Substitutions in a nanobody designed against an Olsenella ABC transporter domain

The target was an ABC transporter domain-containing protein from Olsenella: MQDSFITAEGLSQQSPRIQSYRDVNLKLAKGQAHAICAEDRSGKTELLLTLAGRMLPTSGTLRVGGIDVGGLRSLARVRRFASLGFFENVNDVERVLKVSVITSAELGLAGKRSNAMATDAFLESCGLLDTADTRIEALDRYTFDWLGIALGMAHDPKLLVVDDIESSLTEHQSLKLARKLKDLARSTGVTVACGVNDYDIAVSFDSVNCISDEARAQEAAWGRKHAEEVA

The starting binder was a 120-residue nanobody (VHH): QVQLQESGGGLVQAGGSLRLSCAASGSNISGFIMGWYRQAPGKQRELVAHSTGGGNTDYADSVKGRFTISRDNAKNTVYLQMNSLKPEDTAVYYCNALEYRSIGSSRSYWGQGTQVTVSS

The site centred on a target helix carrying Val101, Ser104, Ala105 and Glu106, with neighbouring loops supplying Leu97 and the basic residues Arg54, Lys98 and Arg135. All three complementarity-determining regions (CDRs) of the nanobody touched this surface. Residues are numbered sequentially along each chain, without an antibody numbering scheme. Nothing was measured experimentally; all structures and binding effects were computational predictions. Each variant was made from, and compared with, the best design so far, called the parent.

The substitution I103E, in CDR3, had a positive predicted effect. Ile103 had rested against the target's Arg54 with nothing to offer its charge. Glu103 formed a salt bridge with that arginine and also lay against target Leu84. The charge pairing probably outweighed losses elsewhere, including the hydrogen bonds from binder Ser102 to target Asn91 and His155. This variant became the parent.

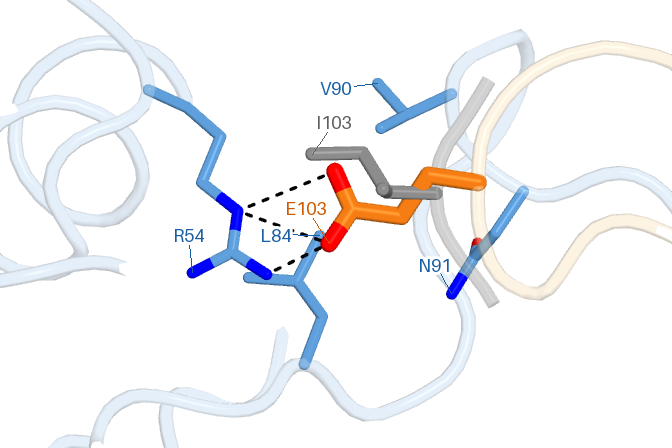
I103E is shown with the old side chain in gray, the new one in orange, and target Arg54, Leu84, Val90 and Asn91 in blue. These views use one predicted model apiece and draw its polar contacts as dashes; the discussion ignores those that don't recur across predictions.

Combining T52Q with Y100V gave a variant that ranked far lower. In the parent, Thr52 touched target Val101 and hydrogen-bonded to Ser104, while Tyr100 covered target Ile102, Ala105 and Leu109 and hydrogen-bonded to Glu106. Valine lacks tyrosine's reach and hydroxyl, and glutamine needs more room than threonine. Either could have mattered, but the variant could not be placed reliably on the target.

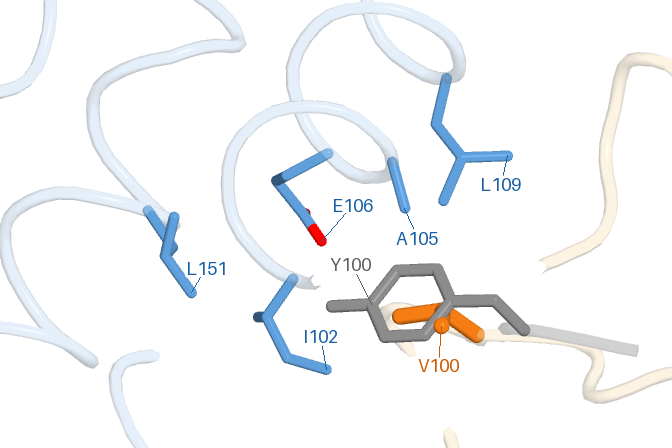
Y100V is shown with target Ile102, Ala105, Glu106, Leu109 and Leu151.

With G54A and L98F, predicted affinity fell sharply. Phe98 met the same target residues as leucine had, Glu94 and Leu97. Ala54 pressed against target Ser114, which glycine had only grazed, while binder Thr52 lost its hydrogen bond to target Ser104 and binder Ile33 lost contact with Ala105. Added bulk at either position may have shifted the nanobody along the helix.

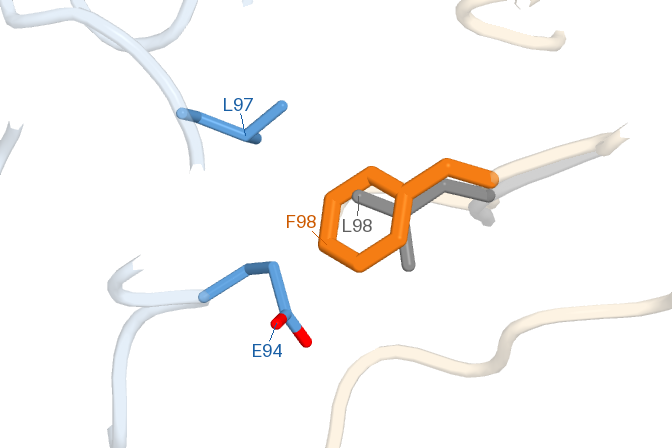
L98F is shown beside target Glu94 and Leu97.

Y59W, in CDR2, was predicted to be harmful. Tyr59 had made only marginal contact with target Arg135, whereas Trp59 formed a backbone hydrogen bond to it, and binder His50 gained contact with target Leu97. These apparent gains did not explain the result, and tyrosine was kept.

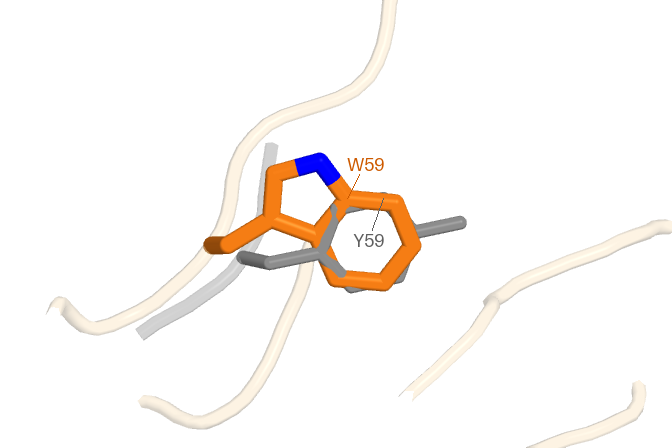
Y59W is shown with no target residue near enough to be drawn.

The variant carrying I33T and D58Y ranked far below the parent. Ile33 had provided a nonpolar surface for target Val101 and Ala105, and Asp58 had formed salt bridges with target Lys98 and Arg135. The substitutions made the former position more polar and replaced the latter's charge with a large ring. No dependable model of the complex emerged, and their separate effects remained unknown.

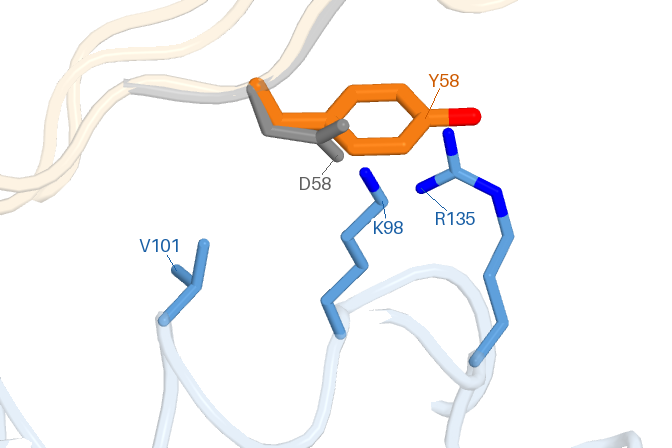
D58Y is shown near target Lys98, Val101 and Arg135, with the variant laid onto the parent's pose.

Together, G54D and E103F had a strongly negative predicted effect. Phe103 lay against target Arg54 but could not replace the salt bridge. Asp54 gained hydrogen bonds to target Ser104 and Ser114, yet binder Thr52 lost its own bond to Ser104, and both Thr52 and Ile33 came away from target Val101. The new hydrogen bonds seemed a poor exchange for these losses, although neither substitution could be blamed alone.

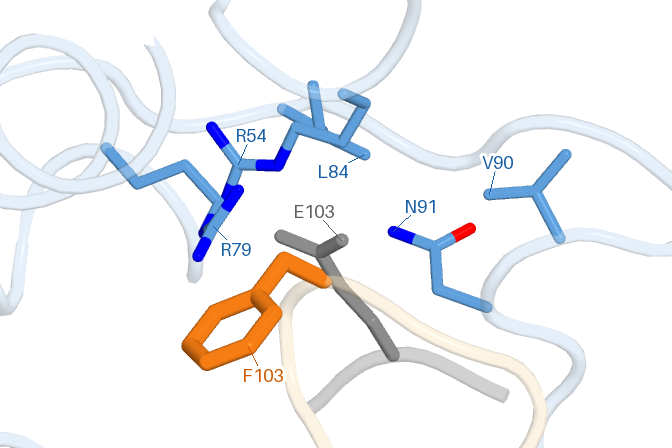
E103F is shown with target Arg54, Arg79, Leu84, Val90 and Asn91.

Pairing I33L with D58P was predicted to be very harmful. Leucine kept the hydrophobic character facing target Val101 and Ala105 but changed its shape. Proline removed the charge that had paired with target Lys98 and Arg135, and it also restricts the backbone. The modelled binding arrangement was too uncertain to show which mattered.

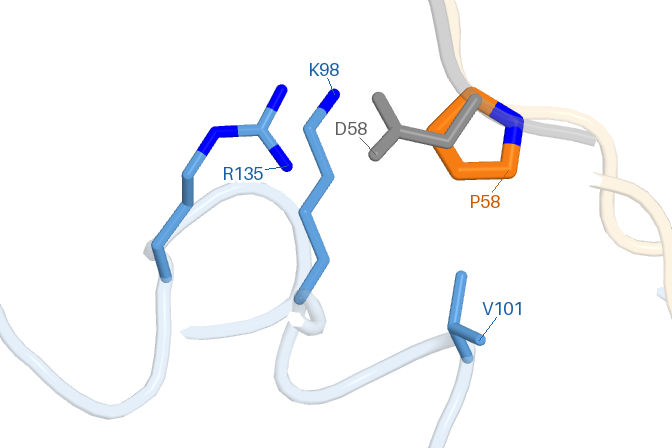
D58P is shown near target Lys98, Val101 and Arg135, with the variant superimposed on the parent's pose.

G54Q on its own ranked lower than the parent. Gln54 settled against target Ser114, while binder Thr52 lost its packing and hydrogen bond with target Ser104, and binder Ile33 parted from Ala105. Alanine, aspartate and glutamine at position 54 had now each coincided with loss of that hydrogen bond. This suggested that glycine, having no side chain, let CDR2 sit close to the helix.

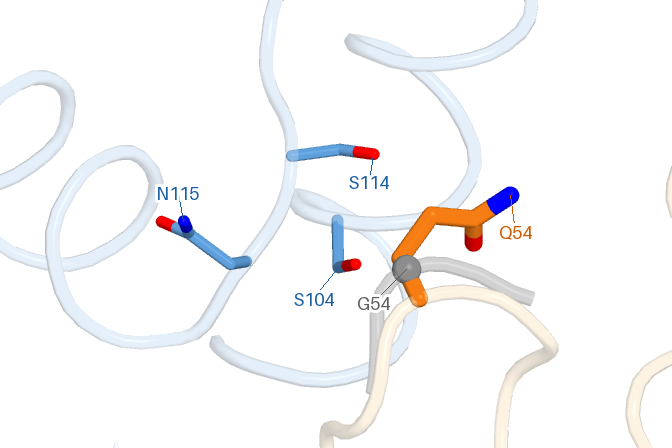
G54Q is shown beside target Ser104, Ser114 and Asn115.

When N56V and S102R were introduced, predicted affinity rose. Asn56 had rested only on target Ser104, whereas Val56 also reached Ser100, Val101 and Ala116, a patch of small side chains plausibly suited to a compact hydrophobic group. Arg102 replaced serine's hydrogen bond to target Glu106 with a salt bridge and touched His155, although it approached the like charge of target Arg54. Both substitutions passed into the new parent.

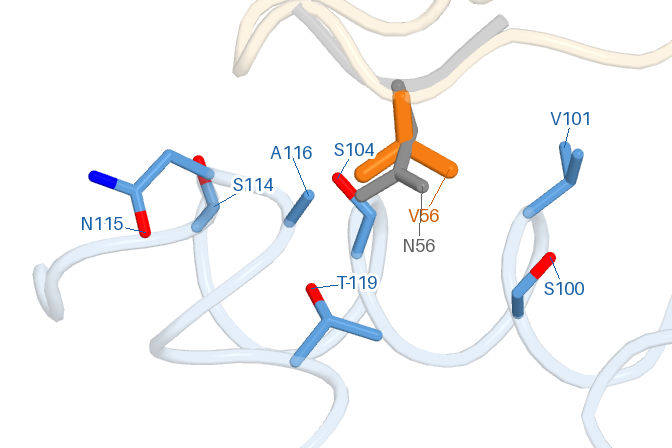
N56V is shown among target residues including Ser100, Val101, Ser104 and Ala116.

The reversion R102S left the ranking about the same. The salt bridge to target Glu106 became a hydrogen bond again, and the close approach to target Arg54 disappeared, so the lost attraction and relieved repulsion may have cancelled. Because this variant retained Val56, it pointed to N56V as the main source of the preceding gain. The parent kept Arg102.

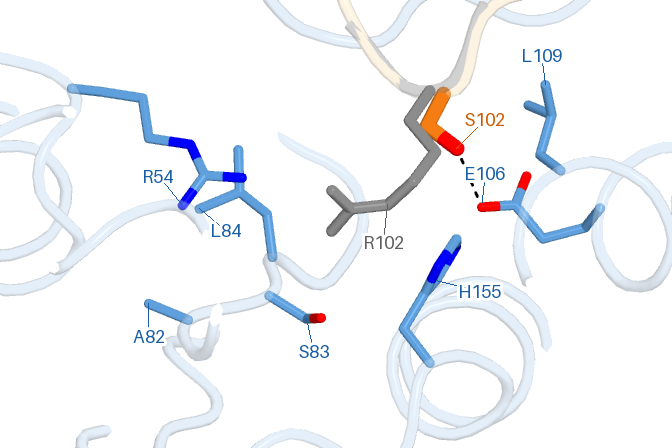
R102S is shown with target residues including Arg54, Leu84, Glu106 and His155.

E103D with G104Y was predicted to be helpful. The shorter Asp103 kept the salt bridge to target Arg54 but gave up packing against Leu84. Gly104 had made a backbone-to-backbone hydrogen bond with target Val90, which Tyr104 only brushed. Binder Ser105 took over that bond and also hydrogen-bonded to the backbone of target Asp92. The benefit may therefore have come from a resettling of CDR3, with neither substitution tested alone. This variant became the parent.

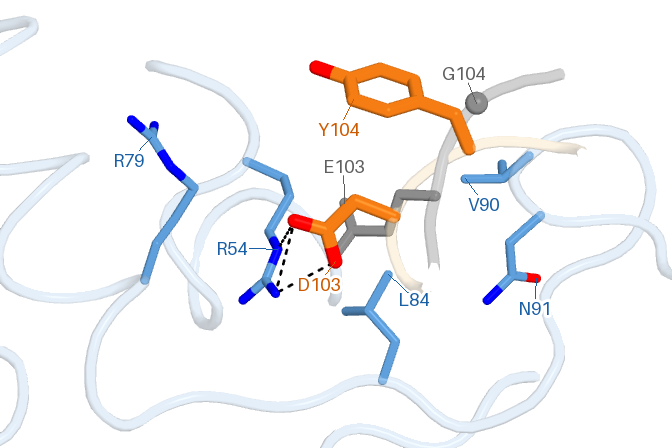
E103D and G104Y are shown with target Arg54, Arg79, Leu84, Val90 and Asn91.

The predicted effect of D58S with R101H was roughly neutral. Ser58 still touched target Lys98 but lost the salt bridges to it and Arg135, while His101, like arginine, hardly reached target Leu109. A new salt bridge from binder Lys64 to target Asp133 may have compensated. The parent was retained, but the charge at position 58 appeared dispensable in this setting, so its loss might not fully explain the earlier tyrosine and proline variants.

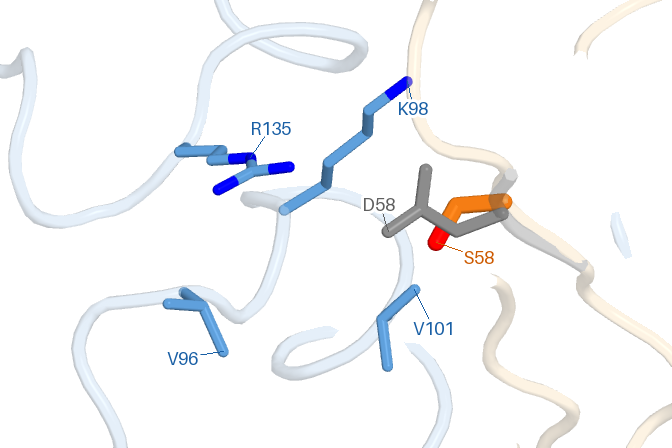
D58S is shown beside target Val96, Lys98, Val101 and Arg135.

I33V, in CDR1, was predicted to be harmless but brought no gain. Ile33 had lain against target Leu97, Val101 and Ala105, whereas the shorter valine only skimmed the latter two. The position apparently tolerated looser packing from a side chain that remained nonpolar and branched at the beta carbon. Ile33 stayed in the parent.

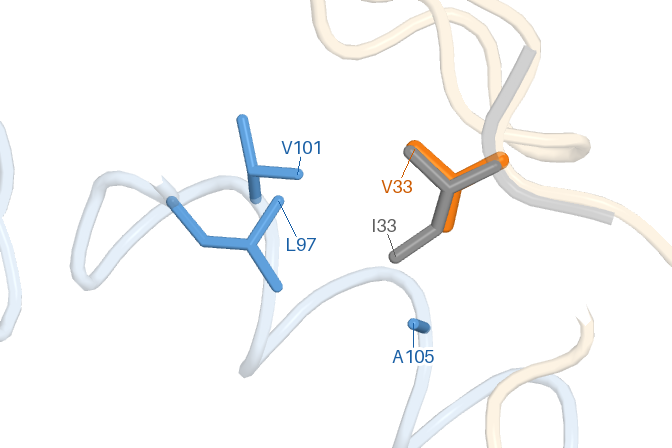
I33V is shown with target Leu97, Val101 and Ala105.

A variant with I33F and Y104F ranked far lower. Phe104 remained at the fringe of target Val90 and Asn91, as tyrosine had. Phe33 kept isoleucine's partners, but binder Leu47 lost contact with target Val96, and binder Leu98 with target Leu97. A ring at position 33 may have wedged these neighbouring surfaces apart, though a contribution from Y104F could not be excluded.

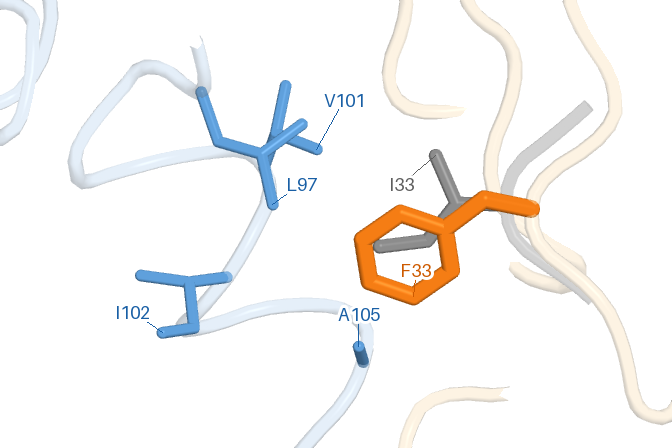
I33F is shown with target Leu97, Val101, Ile102 and Ala105.

With I33L and R102Y, predicted affinity fell steeply. Leu33 no longer reached target Ala105, and binder Leu98 again separated from target Leu97. Tyr102 leaned on target His155 but gave up the parent's salt bridge to Glu106, hydrogen bonds to Leu84 and Asn91, and contact with Leu151. Both variants containing Leu33 had fared badly, which cast suspicion on its shape, but each carried another substitution.

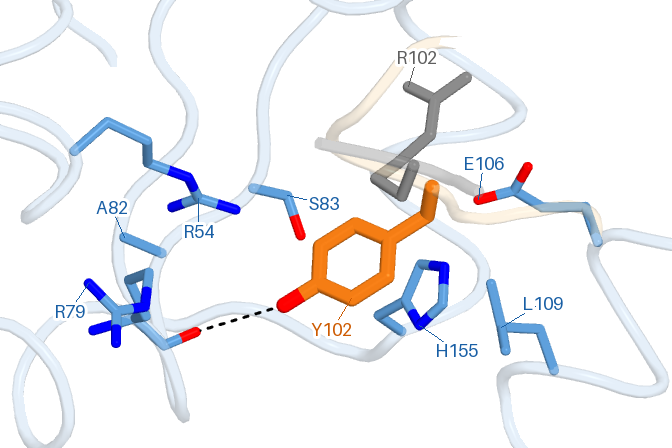
R102Y is shown with target residues including Arg54, Glu106, Leu109 and His155.

R101E and D103N together ranked about level with the parent, which was retained. Position 101 stayed at the edge of target Leu109 despite its reversed charge. Asn103 replaced the salt bridge to target Arg54 with a hydrogen bond, suggesting that a neutral polar partner could also satisfy this arginine.

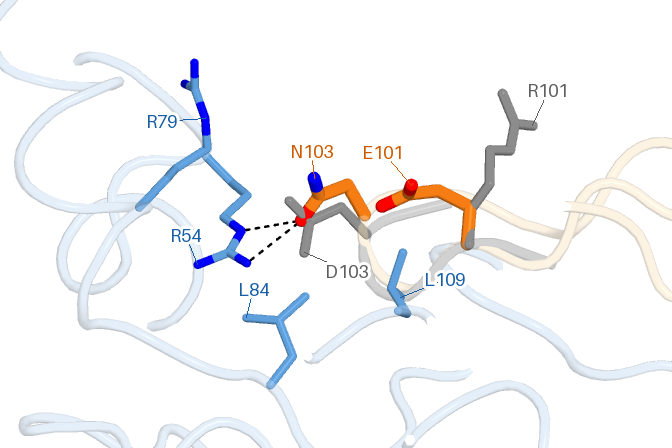
D103N and R101E are shown with target Arg54, Arg79, Leu84 and Leu109.

S108T, in CDR3, had no appreciable predicted effect and was not carried forward. Serine and threonine alike made only glancing contact with target Glu94, so the added methyl group probably had little to act on.

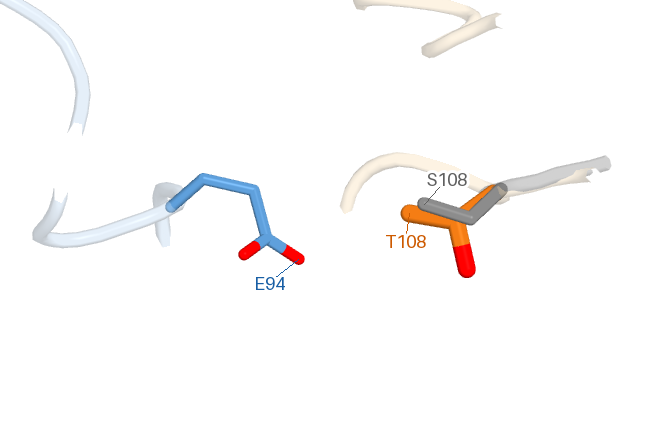
S108T is shown beside target Glu94.

The best design overall carried N56V, S102R, I103D (by way of glutamate) and G104Y. It ranked far higher than the starting nanobody, and its interface was predicted with confidence.

Its sequence was: QVQLQESGGGLVQAGGSLRLSCAASGSNISGFIMGWYRQAPGKQRELVAHSTGGGVTDYADSVKGRFTISRDNAKNTVYLQMNSLKPEDTAVYYCNALEYRRDYSSRSYWGQGTQVTVSS

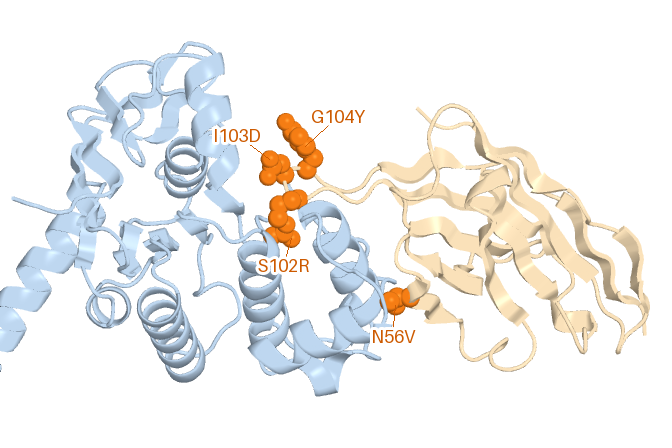
The final complex is shown with the target in pale blue, the binder in pale orange, and the side chains that differ from the start as orange spheres.

Taken together, the predictions favored a close, largely nonpolar fit around the target's Leu97, Val101 and Ala105. On the binder, this meant isoleucine or valine at position 33 and a compact hydrophobic valine at 56, supported by Leu47, His50 and Leu98. Thr52 and Tyr100 combined packing with hydrogen bonds to target Ser104 and Glu106, respectively, although their importance was tested only jointly. Glycine was preferred at binder position 54.

Around this core, the predictions favored an acidic or hydrogen-bonding residue at binder position 103 for target Arg54, arginine or serine at 102 for target Glu106, and a CDR3 backbone able to pair with target Val90. A small polar residue, aspartate or serine, suited position 58 beside target Lys98, while binder positions 101 and 108 tolerated the changes tried. The predictions disfavored a side chain at 54 and tryptophan at 59. With less certainty, because the evidence came from paired substitutions, they also argued against leucine, phenylalanine or threonine at 33, tyrosine or proline at 58, and aromatic rings at 98, 102 and 103.